The target was the bacterial esterase YbfF, possibly a single domain of the full protein. Its binding site was a mostly helical surface, bordered by loops, where aromatic and small side chains lay among charged ones.

Target sequence: MTSPAPRSGAVSLACERFGEGPPLVFLHGLFGSGRNFRSIARAFAPRFTCFLVDLRNHGQSPHARPADYPAMAADLFALLDRQGLAAADLVGHSMAGKVAMYAALADPARVRRLAVLDIAPIRYRHDHRQLIDALLALELSTIRRRADADAALAAAVPDASLRAFLLQNLVFDAEGRAAWRVALAILREDMDRLLDFPLPNEDACFRGPALFLRGGRSAYVPAEAEHAIRRLFPRAEFATIADAGHWLHAERPEDVRRALASFLAHPRDRRSAG

The starting design, a 70-residue helical minibinder: MSEAELEREVRKQLYAFRWREDDAENEREKRELLEDIERYLRKIEASGSDSPEVKRLEREIREVYRDVAR

A model of the two together, with the target as the first chain:
Amino acid sequence: MTSPAPRSGAVSLACERFGEGPPLVFLHGLFGSGRNFRSIARAFAPRFTCFLVDLRNHGQSPHARPADYPAMAADLFALLDRQGLAAADLVGHSMAGKVAMYAALADPARVRRLAVLDIAPIRYRHDHRQLIDALLALELSTIRRRADADAALAAAVPDASLRAFLLQNLVFDAEGRAAWRVALAILREDMDRLLDFPLPNEDACFRGPALFLRGGRSAYVPAEAEHAIRRLFPRAEFATIADAGHWLHAERPEDVRRALASFLAHPRDRRSAG
Amino acid sequence: MSEAELEREVRKQLYAFRWREDDAENEREKRELLEDIERYLRKIEASGSDSPEVKRLEREIREVYRDVAR
């Protein structure tokens, strides 16, 4: 029996759980879902209990306002509480890298180690609202299969990889009617909050191990962002996957697995041994 | 289409197939993905490309096919 929709504050997040060992939580980016990490997470199942989380407004999780980092971090803490977890390792991509960073800054005791995929704790200017508008412009009444949507979206979104990613959010009911599983209106409404990065307090700092893994073809973590990162995450390590763009876990999954495995197997012991 | 444009297109399609592999939950979706991969591999063959990068990407696409078919 699921409870009714939560009042203001935290919502009950859907997640997929597998493996055995210390908790390792994977957090997807904007327009994604926990499934985006399934193949990577399976590599860790022998040594970790893996959680593939659907953030609010995505996947099987509730749609709720606001879509901002304090609210999403609160959802994550509620999930940890429901799972009986005092702390966990967090892996977050893009928007969810910001969720993970915010959680680590807001309550460092709940985050053992932090891995952030291709994002920095800064304000970004690129406009994801254009993608939302493209999705909303689809005439869903004419869509019978995902392929129809792909063809219809091609002019507005020429990148085939991005189309396939976005269309993971298209679902079909028993009568074959298409609908968006992702809360497009809520995400559009709060896009300015998602582009920003609020601090939970003036003195926020996460002193635990942190990995900032970036794509070499991505502009998301420019050199000037490293100062902002080190101020908030003094133990930050940086690594680059030379031939990957922003969606590095889809573009170079083996390189991402290797970087995460190295970080999670011996996060600070490797540095102390050197 | 230039060889560089073909390489970029094939790479983006490989990434698209990977997204769909992670998302495919039922037999219909798996069958559709396998059919699309087969069609796309035929398209690559028809292009006549000798590019080492296109051939490498083609091998990765075949790996996705095998993983889905398993």

Nothing was measured in a lab: all structures and effects came from computer prediction.

The binder faced the target mainly with its first helix, where Trp19 lay against the target's Asn36, Ser161, Ala164, Phe165, Trp247 and Ala250. Mutations were always made in the template, meaning the best design so far.

The first design, R11D/Q13L/D22L, was predicted to bind far worse than the start. The binder's Arg11 had been near the like-charged target Arg217, while Gln13 had grazed target Ala160 and Asp22 had brushed target Arg35, Asn36, Arg38 and Ser39. The model could not place the mutant reliably, and the blame could not be assigned to any single mutation.

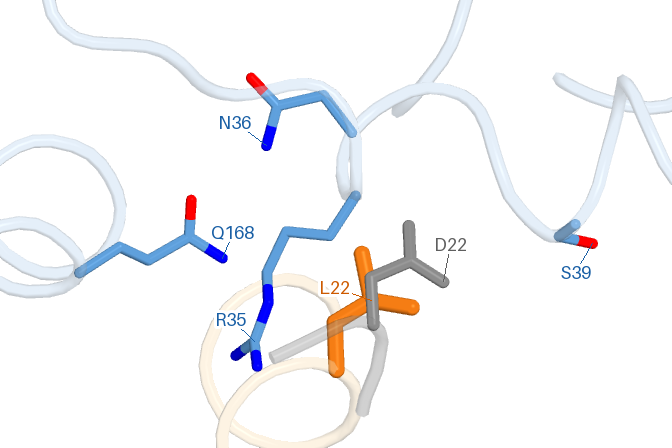
D22L beside target Arg35, Asn36, Ser39 and Gln168, with the old side chain gray, the new one orange and target residues blue. Here and below, any dashes link polar atoms that lie close in one sampled model; the text follows the consensus of the predictions, so the two can differ.

A16Y was predicted to be harmful. Ala16, on the first helix, had rested against target Ala160. The tyrosine instead met Ser161, Ala164 and Phe165, part of the surface that Trp19 had used, and the binder adopted a different pose. The original arrangement probably had too little room for a ring here.

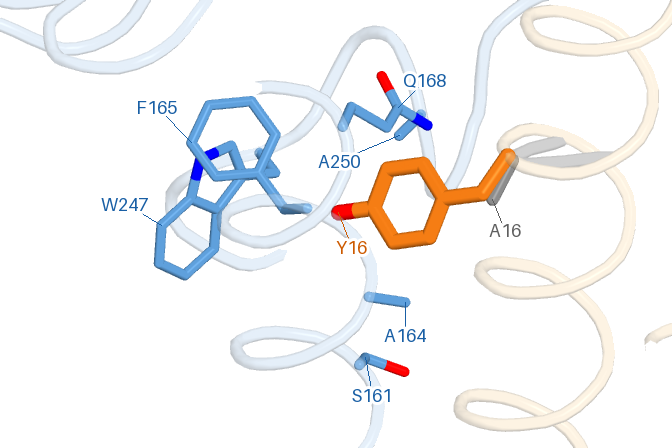
A16Y, with the old binder laid onto the new pose, near target Ser161, Ala164, Phe165 and Trp247.

D23A/E25G/E32R was much less likely to bind, by the model. The binder's Asp23 and the loop residue Glu25 had both formed salt bridges with target Arg35, and Glu32, on the second helix, had paired with target Arg145. Ala23 now leaned on target Arg146 and Gln168, Gly25 made no lasting contact, and Arg32 only skimmed target Ala147. Stripping so much negative charge from beside these arginines was a plausible cause.

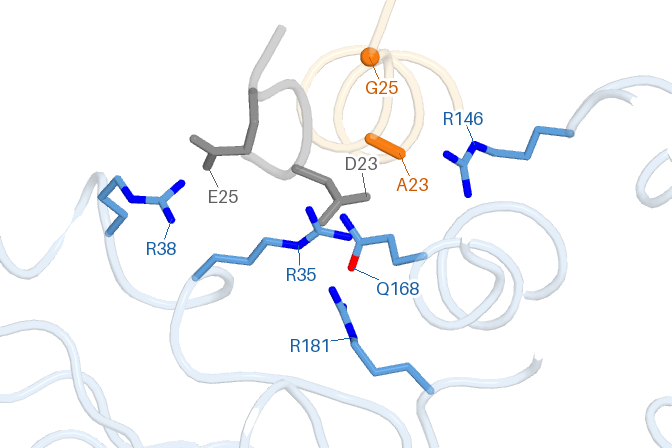
D23A and E25G near target Arg35, Arg38, Arg146, Gln168 and Arg181.

D22N was predicted to bind far better, and it became the template. Where aspartate had made only glancing contact, Asn22 hydrogen-bonded to the backbone of target Asn36 and Ser39 and to the Ser39 side chain, while its own backbone bonded to target Arg38. An amide can donate hydrogen bonds to backbone carbonyls, which a charged carboxylate cannot, and this may explain the gain. Trp19 also reached target His249, although the binder's Glu29 and Glu32 lost their salt bridges to target Arg146 and Arg145.

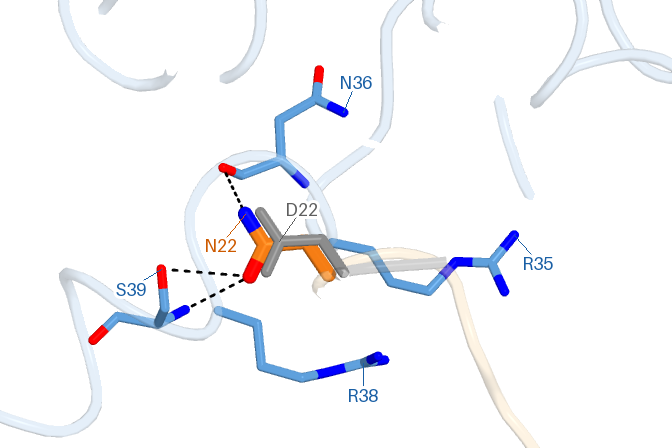
D22N among target Arg35, Asn36, Arg38 and Ser39.

K12Q/W19F/D23A was a poorer predicted binder than the new template. Gln12 lacked the salt bridge that Lys12 had made with target Asp159. Phe19 no longer reached target Asn36, Trp247 or His249 and could not hydrogen-bond to Ser161. Ala23 gave up the salt bridge to target Arg35 and settled against Arg146 and Gln168. The bonds around the binder's Asn22 were rearranged too, so the loss had several possible sources.

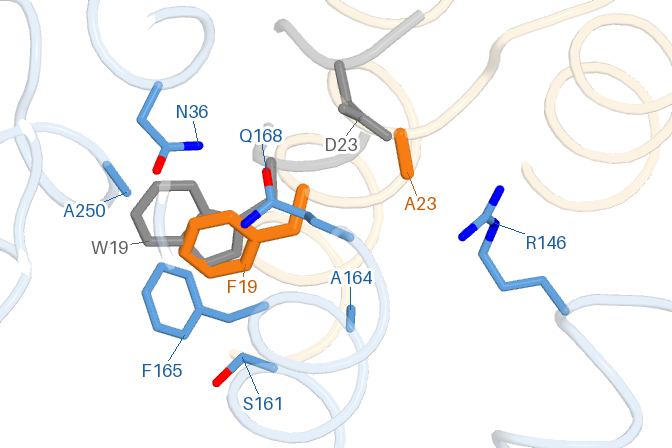
W19F and D23A near target Asn36, Arg146, Ser161, Phe165 and Gln168.

W19F alone was predicted to be strongly deleterious. The phenyl ring still touched target Ser161, Phe165, Trp247 and Ala250, but lost Asn36, Ala164, His249 and the hydrogen bond to Ser161. The binder's Asn22 also lost its bond to the target's Asn36 backbone. The pocket seemed to need both the breadth of the indole and its NH donor. The contacts did not explain why this mutation fared worse alone than in the preceding combination.

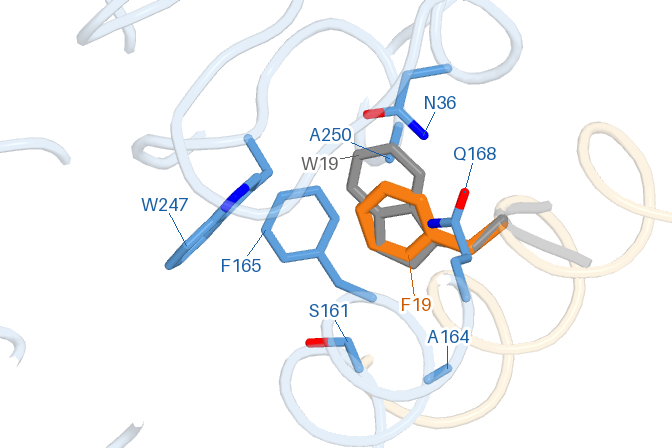
W19F among target Asn36, Ser161, Ala164, Phe165, Trp247 and Ala250.

K12N was predicted to bind worse. Lysine had lain along target Asp159 and paired with its charge, whereas the short, neutral asparagine only grazed Asp159, Ala160 and Ser161. Glutamine had behaved similarly, suggesting that polarity could not substitute for a long, positive side chain.

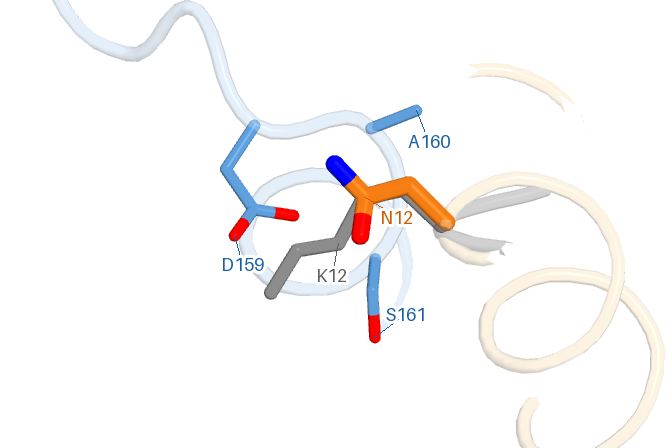
K12N beside target Asp159, Ala160 and Ser161.

With Q13L/A16N/D23T, binding became much less likely, by the model, and no dependable pose emerged. Gln13 and Ala16 had lightly touched the target helix around Ala160, and Asp23 had paired with target Arg35. Crowding at binder position 16 would fit the earlier tyrosine result, but the mutations were not separated.

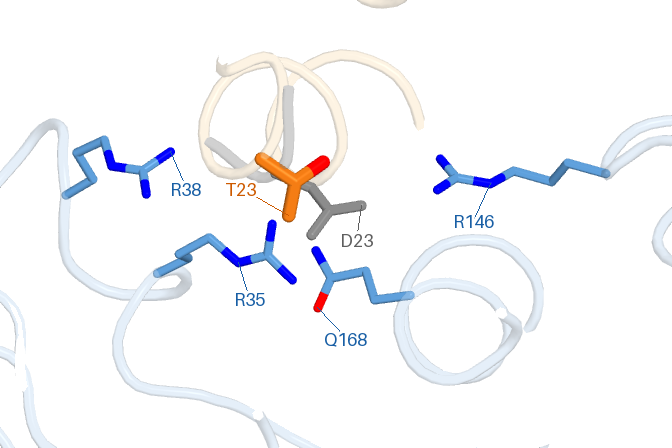
D23T, with the variant laid onto the earlier design's pose, near target Arg35, Arg38, Arg146 and Gln168.

Y15F/A16Y/E32S was predicted to be very harmful. Tyr15 had rested on target Ser161 and Glu251, while Glu32 had only brushed target Arg145 in this template. The model found no convincing placement for the mutant. Since A16Y had already been unfavorable alone, this said little about the value of the Tyr15 hydroxyl.

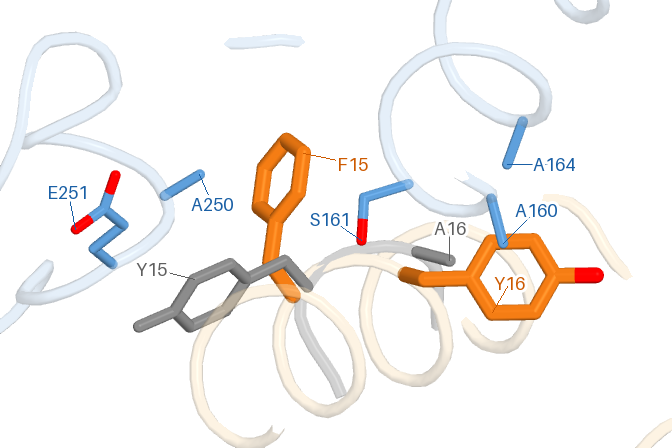
Y15F and A16Y near target Ala160, Ser161, Ala164, Ala250 and Glu251.

R18A was a far poorer predicted binder. From the first helix, Arg18 had hydrogen-bonded to the backbone of target Ala250 and Glu251 and lain against Pro253. Alanine has neither the reach nor the side-chain donors to do this, and the pose became uncertain. The arginine probably anchored this edge of the interface.

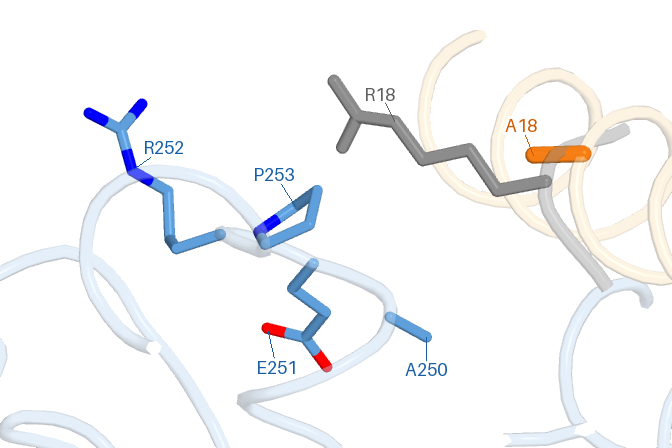
R18A beside target Ala250, Glu251, Arg252 and Pro253.

E21M/D23A/E29Q was predicted to be beneficial, and all three mutations were carried forward in the next template. Met21 lightly touched target Arg38 and Ser39, where glutamate had made no stable contact. Ala23 traded the Arg35 salt bridge for faint contact with target Arg35, Arg38 and Gln168, and position 29 stayed clear of the target. Elsewhere, the binder's Arg20 came to rest against target Arg146, and Asn22 lost its bond to the target's Asn36 backbone. These shifts did not clearly explain the gain, but the Asp23 salt bridge was evidently dispensable in this combination.

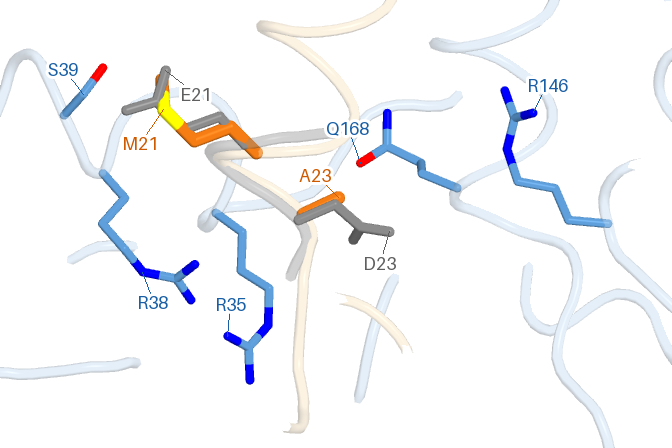
D23A and E21M near target Arg35, Arg38, Ser39, Arg146 and Gln168.

W19Y/E25A/E32K was predicted to bind far worse than that template, and the model could not settle on a pose. Trp19 had filled the central pocket, Glu25 had formed salt bridges with target Arg35 and Arg181, and Glu32 had again been paired with target Arg145. The smaller ring, the missing acid and the reversed charge could each have contributed.

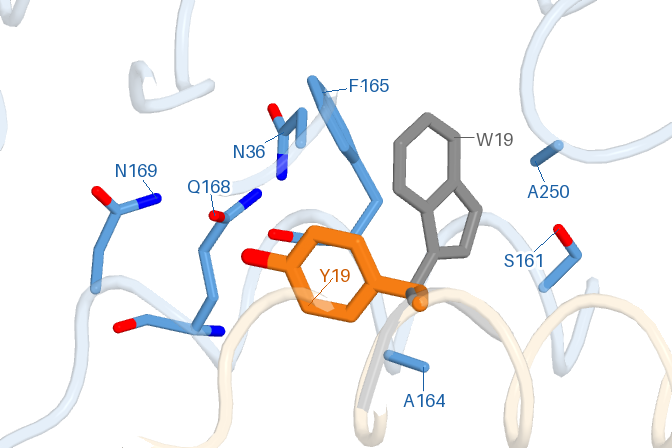
W19Y, with the variant laid onto the earlier design's pose, near target Asn36, Ser161, Ala164, Phe165 and Ala250.

The model rated K12N/M21I/A23L much less likely to bind. Asn12 again lacked the salt bridge to target Asp159, and Ile21 lost methionine's light contact with the target. Leu23 pressed against target Arg35 and Gln168, but the binder's Arg20 left target Arg146 and Glu25 lost its pairing with target Arg181. The drop exceeded that for K12N in the earlier template, hinting that the other mutations added to the cost.

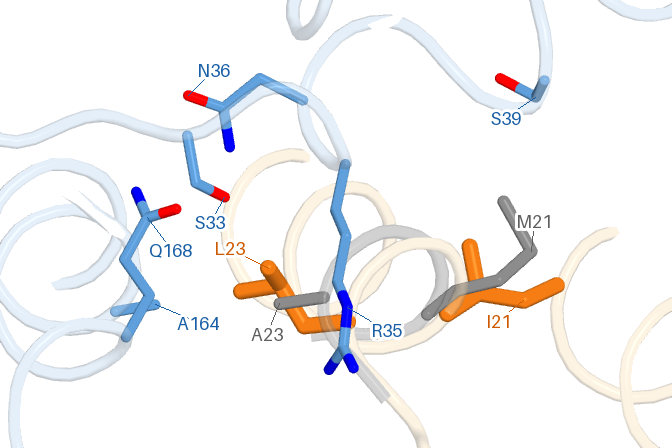
A23L and M21I near target Arg35, Asn36, Ser39 and Gln168.

R18K/R20W/M21Q was predicted to be deleterious. Trp20 lay against target Arg146, Ala164 and Leu167, replacing an arginine that had sat beside a like charge. However, neither Lys18 nor Gln21 held a lasting contact, and Trp19 slipped away from target His249. Together with R18A, this suggested that position 18 needed arginine's guanidinium group and not merely a positive charge. Any benefit from Trp20 remained unknown.

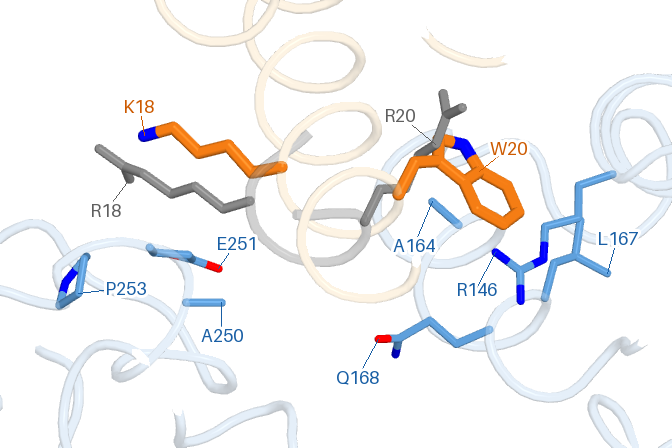
R20W and R18K near target Arg146, Ala164, Leu167, Ala250, Glu251 and Pro253.

A16M was predicted to be highly harmful. Alanine had just skimmed target Ala160, Ser161 and Ala164, and with methionine the binder had no reliable placement. Even a flexible side chain seemed too large for the gap between the two helices.

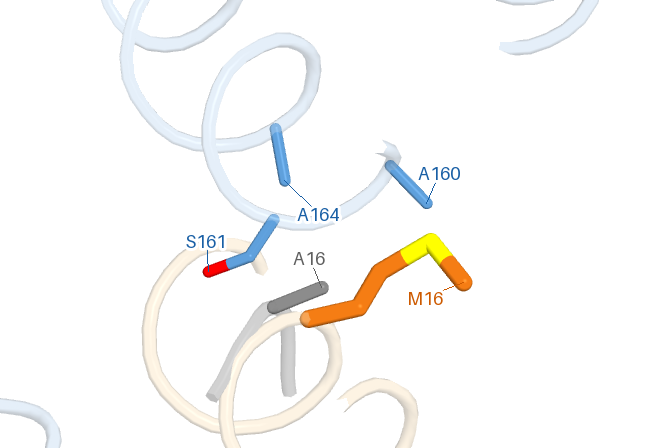
A16M facing target Ala160, Ser161 and Ala164.

The best design overall carried E21M/D22N/D23A/E29Q. It was predicted to bind far better than the start, with a confidently modelled interface.

Final sequence: MSEAELEREVRKQLYAFRWRMNAAENERQKRELLEDIERYLRKIEASGSDSPEVKRLEREIREVYRDVAR

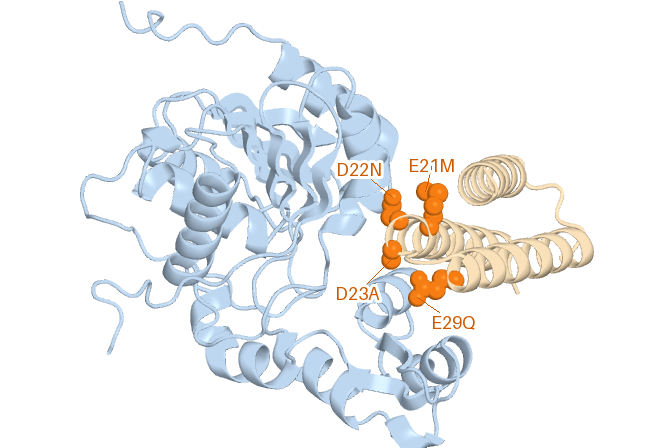
The final complex, with the target pale blue, the binder pale orange and the side chains that differ from the start as orange spheres.

The predictions favored an interface built on the binder's first helix. At its center was Trp19, filling the target pocket lined by Phe165, Trp247 and His249 and hydrogen-bonding to Ser161. Around it, they favored asparagine at binder position 22 for the target's Asn36 to Ser39 stretch, arginine at 18 for the backbone of target Ala250 and Glu251, and lysine at 12 for target Asp159. Tyr15 and the acids at 25 and 32, which faced target arginines, were retained but never tested singly, and Met21, Ala23 and Gln29 were supported only as a group. The changes to avoid, by the model, were enlarging Ala16, shrinking the ring at 19, replacing Arg18 and removing the positive charge at 12.